A binder for this bacterial VOC domain-containing protein faced a surface of mixed chemistry. Its strands offered aromatic and aliphatic side chains to be shielded from water, while its loops placed amides and carboxylates close by. The problem was to cover the first kind without crowding them or leaving the second poorly paired.

Target sequence: MNGQVTYFELPSTDIDATQQFWGSLFGWKFNEGNFPGYSMIQGSEPMGGSPHDDATRHPRIYFAVDDIAAAVSRVRELGGTAEDPVTIPSGLFAHCKDDQGVEFSLSQQA

Starting minibinder, 77 residues: MEPTLEVVPVRLRRPGYVVVSFQLRTAEGSESYALLVDEDSEEELALVDELIRGFRATGDVEAFKRRLRELARRLRR

Co-folded model of the target and the binder:
């Protein structure tokens, strides 16, 4: 199955403050991509990102799986919810919740 | 040391788009990048696929960075 954390997000309501805090704590840098409102975290392991203008107050976690179809089926059997996997050239992912509504995502690399 | 590329798709809360996150590791360290891609656009998905396949076929770090910057400009939101 797997279960390693492969990616994480640190939501931010003030990206400059987020960069100040985490840069001071761990030396991370935050760089935007081809669009406003999302920064990539430089220096973390695993890699992560920071959605801007996001009031969520907890990290979002992505777990690696070897077989996303099997993992999605297992999530549903255990009482959670899972969307059908979405396939893109970079891999597959599925948005999930455990049986108490805790949000997480599954990722299978291509 | 051979350069490597890790690619993780990430769902935004905004429907219809995916963030494709890249981590490029080289002898000098690692760098991370993101592209916002329309998940329903076959053209955009194909361009991202070409970027990834190009790196995996050649290992060419500078070509990857150049093509990523070009794609980022083309896909600007």
């Amino acid at each position: 199955m797997n279960g390693q954390v492969t990616y994480f997000e640190l939501p931010s309501t003030d990206i400059d403050a987020t960069q100040q805090f985490w840069g001071s704590l761990f030396g991370w840098k935050f760089n935007e991509g081809n669009f406003p409102g999302y920064s990539m975290i430089q220096g973390s392991e695993p890699m992560g990102g920071s959605p801007h203008d996001d009031a969520t107050r907890h990290p979002r976690i992505y777990f690696a799986v070897d077989d996303i179809a099997a993992a999605v089926s297992r999530v549903r059997e255990l009482g959670g919810t899972a969307e059908d996997p979405v396939t893109i050239p970079s891999g597959l992912f599925a948005h999930c919740k455990d049986d108490q509504g805790v949000e997480f995502s599954l990722s299978q690399q291509a | 040391m051979e350069p490597t590329l890790e690619v993780v798709p990430v769902r935004l809360r905004r429907p219809g788009y995916v963030v494709v996150s890249f981590q490029l590791r080289t002898a000098e360290g690692s760098e991370s990048y993101a592209l916002l891609v329309d998940e329903d656009s076959e053209e955009e998905l194909a361009l991202v696929d070409e970027l990834i396949r190009g790196f995996r076929a050649t290992g060419d770090v500078e070509a990857f960075k150049r093509r990523l910057r070009e794609l980022a400009r083309r896909l600007r939101r």

Every structure here was modelled, and every statement about binding is a prediction from the modelled interface, with nothing measured.

The starting design was the first working design, and it met the target mainly through three strands, with help from its loops and helices. In the first step, following the substitution of arginine 76 to lysine, the binder was predicted to bind as strongly as before. Both side chains only grazed the target's Asn34, so one flexible cation replaced another at the margin of the site. The binder's Ser32 lost its contact with target Met40 at no apparent cost. Arg76 stayed.

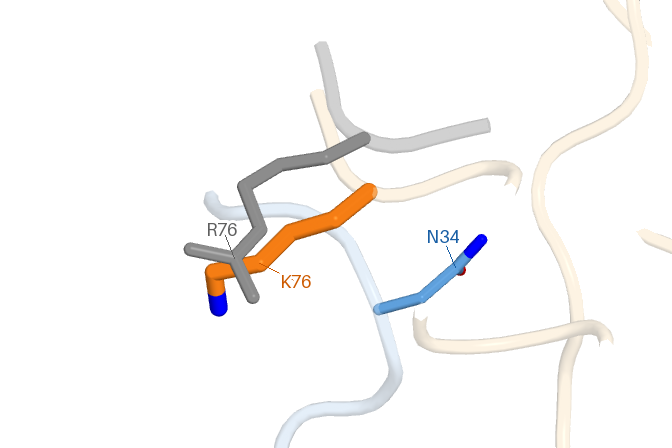
Arginine 76 to lysine beside target Asn34, with the old side chain in gray, the new one in orange and target residues in blue. Only one of the repeated predictions is pictured each time, with dashes for its possible hydrogen bonds; a bond that most other predictions lack is treated as absent in the text.

Once alanine 72 to leucine was made, the binder was expected to grip about as tightly as the working design. Ala72, on the second helix, rested against target Asn34, and leucine reached Gly33 as well. That polar stretch of loop probably offered a larger hydrocarbon little to bury. Alanine was retained.

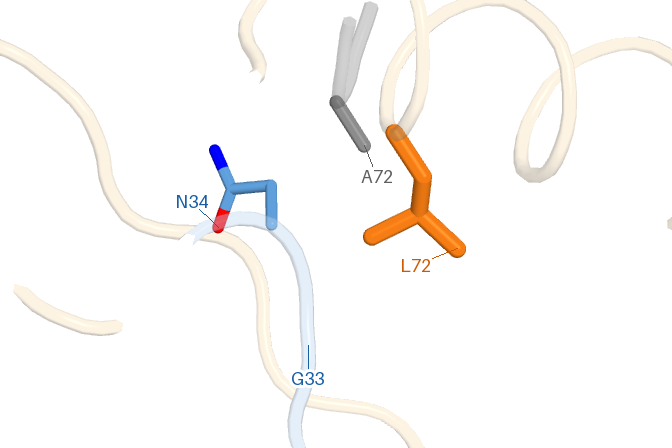
Alanine 72 to leucine, with target Gly33 and Asn34.

The tyrosine 33 to phenylalanine variant was assessed next, and its computed binding matched the working design's. Either ring, on the third strand, made only glancing contact with target Met40. The hydroxyl had no evident partner on the target to lose, and the substitution was not kept.

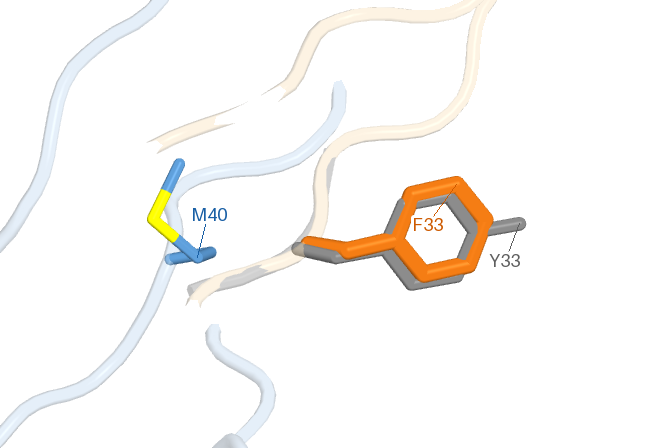
Tyrosine 33 to phenylalanine near target Met40.

Serine 21 to tyrosine, set against the working design, gave weaker predicted binding. Ser21, on the second strand, lay against the target's Tyr7, Met40 and Met47 and hydrogen-bonded to Tyr7. The tyrosine variant could not be placed on the target with confidence, so its contacts were unknown. A plausible reading was that a phenol ring did not fit where three large side chains already surrounded a serine. Ser21 remained.

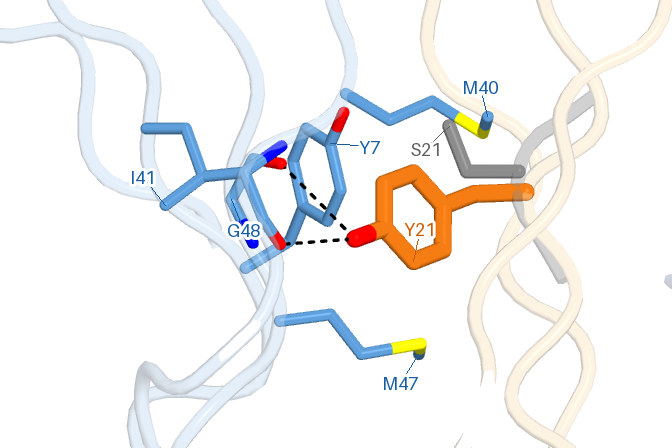
Serine 21 to tyrosine among target Tyr7, Met40, Ile41, Met47 and Gly48.

Relative to the working design, proline 9 to alanine did not alter the predicted association. Pro9, in the first strand, sat against target Ile88, Gly91 and Phe93. Alanine held the two hydrophobic partners and gave up Gly91. The proline ring thus seemed dispensable, though a lone methyl offered no advantage, and the working design stood.

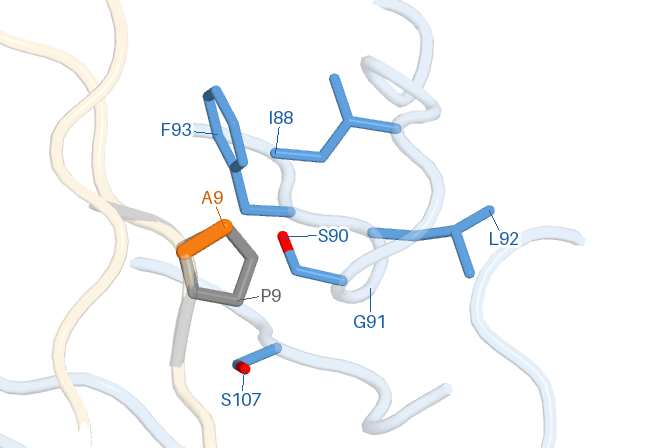
Proline 9 to alanine, with target Ile88, Ser90, Gly91 and Phe93 among the residues drawn.

With arginine 76 to histidine, the model suggested that the binder might well bind just as before. Where arginine had hardly met the target, histidine hydrogen-bonded to the backbone of Asn34 and lay against Asn34 and Phe35. However, the binder's Arg11 lost its salt bridge to target Glu83, and the backbone hydrogen bond to Asn34 shifted from binder Leu36 to Ala34. Gains and losses may have cancelled. Histidine was not adopted.

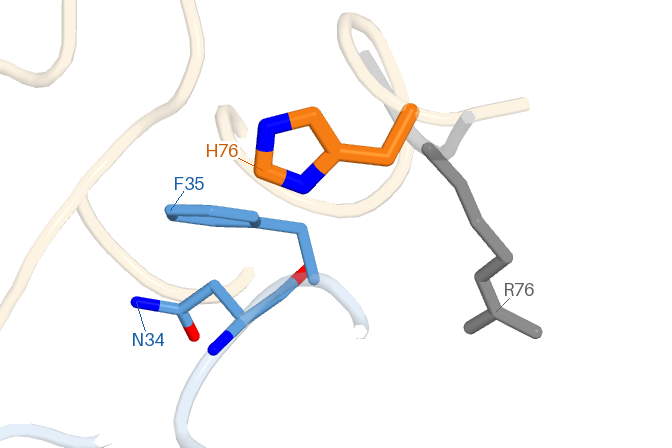
Arginine 76 to histidine beside target Asn34 and Phe35.

Following proline 9 to methionine, predicted binding was as strong as before. Methionine kept proline's contacts with target Ile88, Gly91 and Phe93 and added Ser90, which the binder's Val7 ceased to touch. Its extra reach may have been offset by the cost of ordering a flexible chain. Pro9 was left in place.

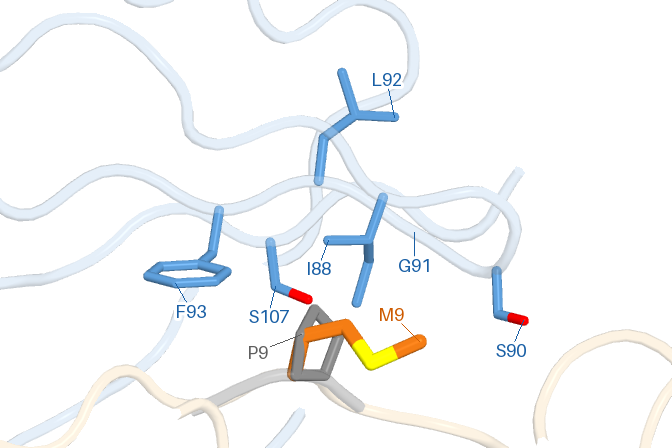
Proline 9 to methionine, with target Ile88, Ser90, Gly91 and Phe93 among the residues drawn.

Once glutamate 39 to arginine was made, the binder was expected to grip more tightly than the working design. This loop glutamate had no lasting contact with the target, whereas arginine lay against Val86. New backbone hydrogen bonds also joined binder Arg11 to target Tyr62 and binder Ala72 to target Asn34. Arginine's methylenes can cover a hydrophobic side chain while its charge stays in water. Reversing the charge may also have suited the acidic residues near Val86, although Arg39 formed no salt bridge. This variant became the working design.

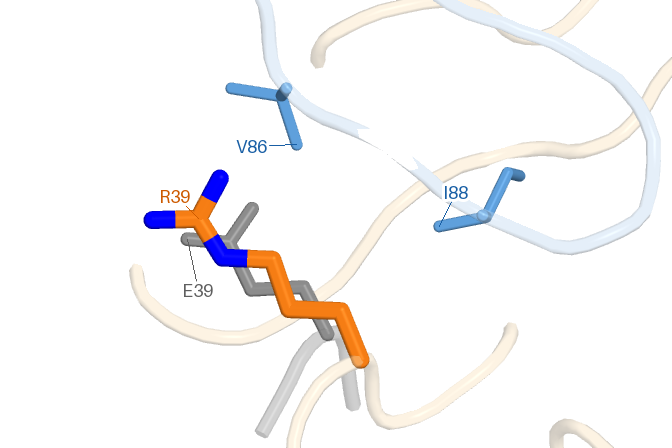
Glutamate 39 to arginine, with target Val86 and Ile88.

A variant combining valine 18 to methionine with arginine 39 to phenylalanine was then assessed, and it was predicted to bind less strongly than the working design. Met18, on the second strand, met target Ile88 and Phe93 as valine had, and Phe39 still met Val86. The binder's Arg11 lost contact with target His95, while hydrogen bonds elsewhere rearranged. Losing either a strand-favoring valine or a positive charge could have mattered, but the effects could not be separated. Both substitutions were dropped.

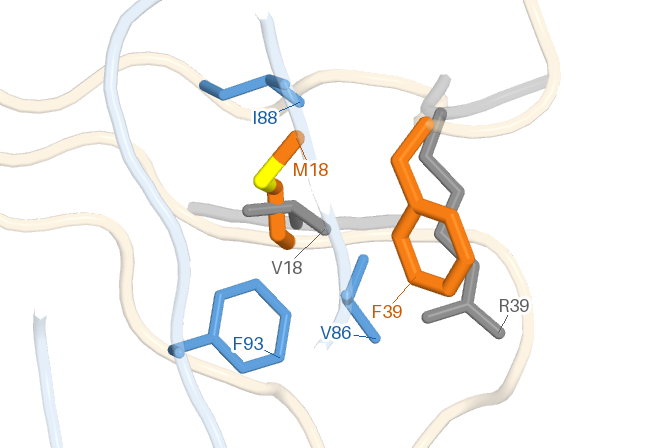
Valine 18 to methionine and arginine 39 to phenylalanine, with target Val86, Ile88 and Phe93.

Serine 21 to alanine together with aspartate 49 to glutamate, compared with the working design, gave stronger predicted binding. Ala21 gave up the hydrogen bond to target Tyr7 but stayed against Tyr7, Met40 and Met47. Glu49, on the first helix, touched target Pro89 as aspartate had. Peripheral contacts shifted too, with binder Leu35 meeting target Asn34 as Ala72 left it. A methyl may have suited the largely nonpolar enclosure better than a hydroxyl, consistent with tyrosine having been too large, but neither substitution was tested alone. Both were carried forward.

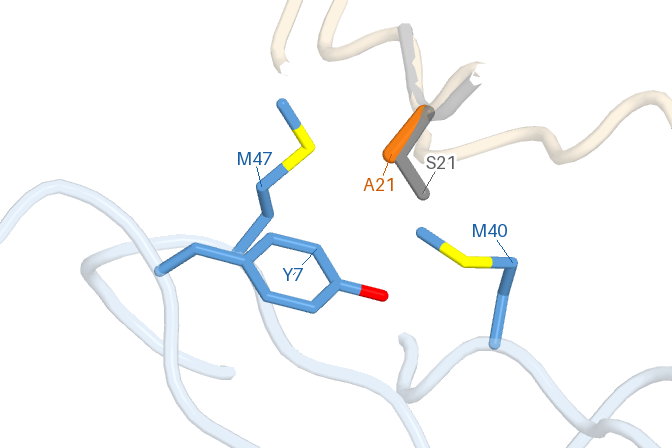
Serine 21 to alanine among target Tyr7, Met40 and Met47.

Relative to the new working design, phenylalanine 22 to valine left the computed association unaltered. Both residues only brushed target Met47. Because neighboring side chains in a strand point opposite ways, position 22 probably faced away from the surface that Ala21 engaged. Phe22 stayed.

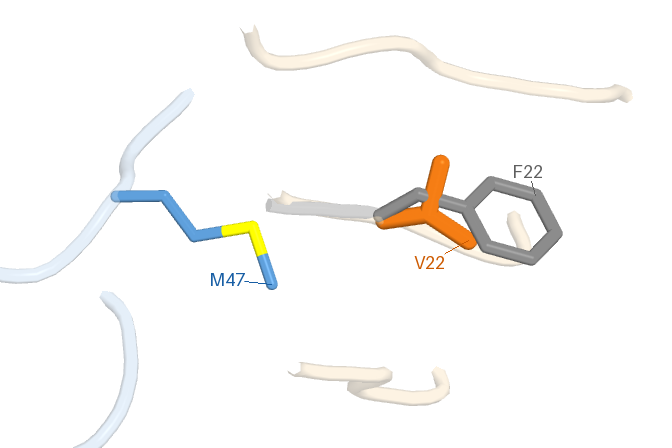
Phenylalanine 22 to valine near target Met47.

With leucine 36 to methionine, the binder seemed likely, by prediction, to bind just as before. Both residues lay against target Phe35 from the third strand, though the backbone hydrogen bond to Asn34 disappeared with methionine. Either hydrophobic chain apparently served to cover the ring, and leucine was kept.

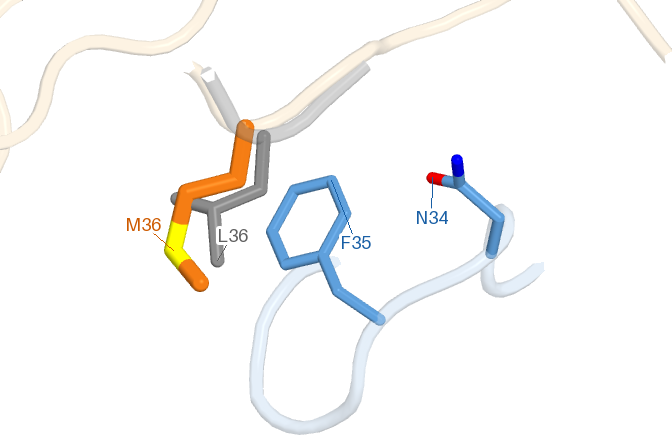
Leucine 36 to methionine, with target Asn34 and Phe35.

Following valine 7 to isoleucine, the binder was modelled as binding as strongly as before. Val7, in the first strand, skimmed target Ser90 and Gln109, and isoleucine settled more fully against Ser90. One more carbon against a small polar residue presumably buried little of value. The substitution was set aside.

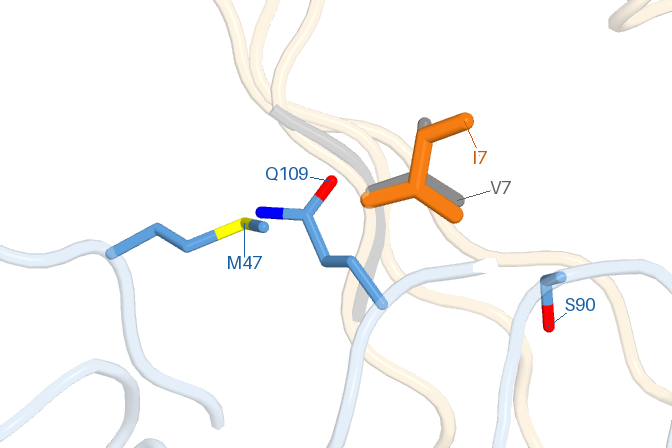
Valine 7 to isoleucine, with target Met47, Ser90 and Gln109.

Once proline 9 to valine was made, the binder was expected to grip far more tightly than the working design. Proline had touched target Ile88, Gly91, Leu92 and Phe93 in this background, and valine exchanged Leu92 for Ser90. Contacts alone did not explain the gain, since methionine had reached the same partners without benefit. Valine's compact, branched side chain favors strand geometry and may have filled the space better than alanine while moving less than methionine. Those two had been tried in the starting design, however, so the comparison was imperfect. Val9 entered the working design.

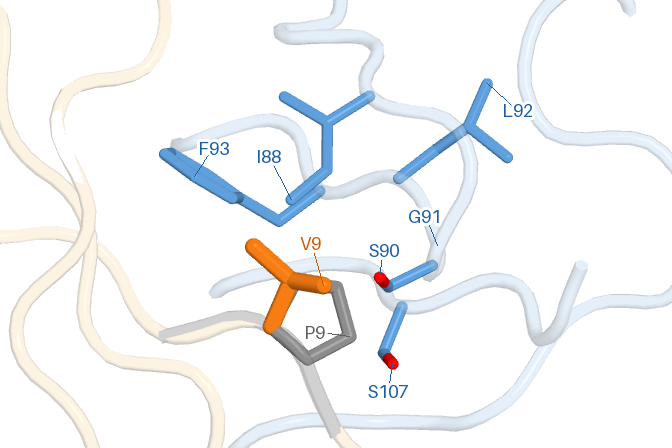
Proline 9 to valine, with target Ile88, Ser90, Gly91, Leu92 and Phe93 among the residues drawn.

When the glutamine 23 to glutamate variant was assessed, it was predicted to bind less strongly than the working design. Gln23, on the second strand, hydrogen-bonded to target Glu45 and rested on Met47. Glutamate kept the Met47 contact but lost the hydrogen bond. A donor had become a negative charge near another carboxylate, which probably accounted for the loss. Glutamine was retained.

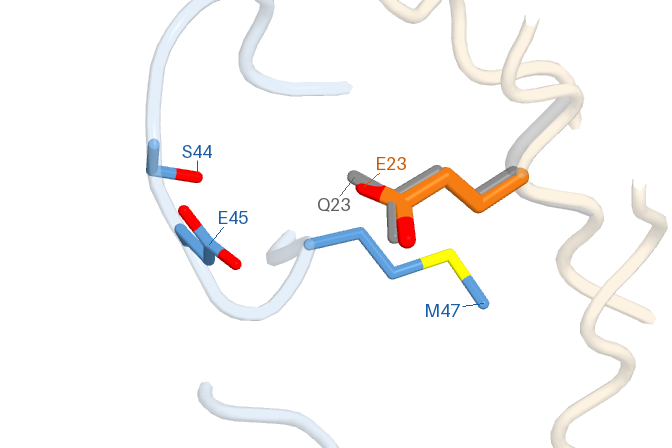
Glutamine 23 to glutamate, with target Ser44, Glu45 and Met47.

Glutamine 23 to arginine, against the working design, gave equivalent predicted binding. Arginine formed a salt bridge with target Glu45, hydrogen-bonded to the backbone of Ser44 and kept the Met47 contact, while binder Glu6 lost its hydrogen bond to target Thr6. An exposed ion pair pays for shedding water, so it may have been worth no more than glutamine's neutral hydrogen bond. Gln23 stayed.

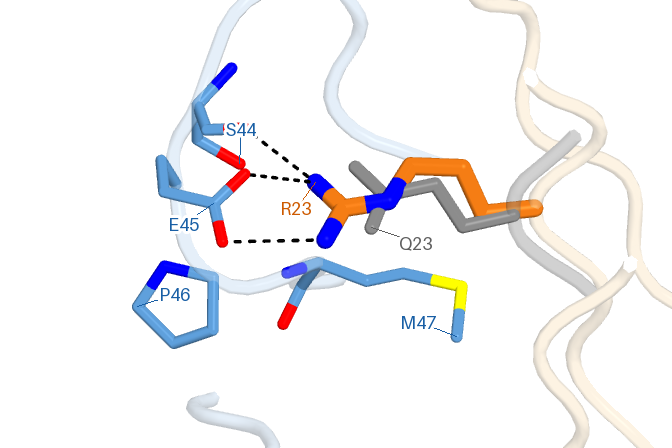
Glutamine 23 to arginine, with target Ser44, Glu45, Pro46 and Met47.

The best design overall carried proline 9 to valine, serine 21 to alanine, glutamate 39 to arginine and aspartate 49 to glutamate. Its interface was modelled with confidence, and its predicted binding was far stronger than that of the start.

Final sequence: MEPTLEVVVVRLRRPGYVVVAFQLRTAEGSESYALLVDRDSEEELALVEELIRGFRATGDVEAFKRRLRELARRLRR

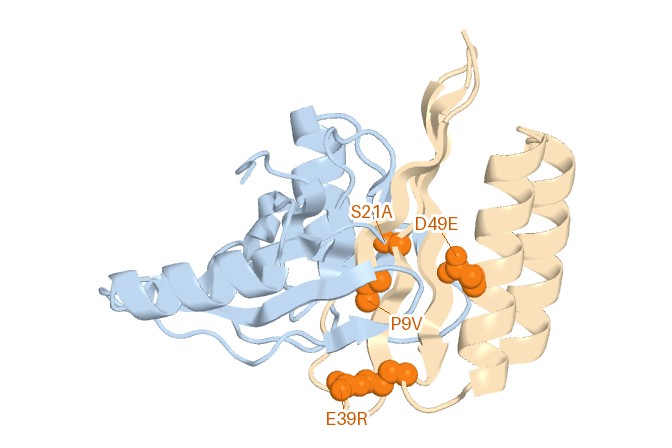
The final complex, with the target in pale blue, the binder in pale orange and side chains differing from the start as orange spheres.

The predictions favored close fit on two hydrophobic patches. At target Ile88 and Phe93, they preferred a compact, branched valine at binder position 9, with Val18 and Leu45 nearby. At target Tyr7, Met40 and Met47, they preferred a small residue at position 21, flanked by Val8 and Ala34, with alanine favored in company with Glu49. Around these patches they favored arginine at 39 over target Val86, and a hydrogen-bond donor at 23 facing target Glu45. The binder's Arg11 and Arg25 paired with target Glu83 and Glu45, and its Val19 and Leu36 covered target Phe35, although only Leu36 among these was varied.

The predictions argued against bulk at 21, negative charge at 23 or 39, and the pairing of Met18 with Phe39. The substitutions tried at binder positions 7, 22, 33, 36, 72 and 76 brought no predicted benefit, even when they added contacts.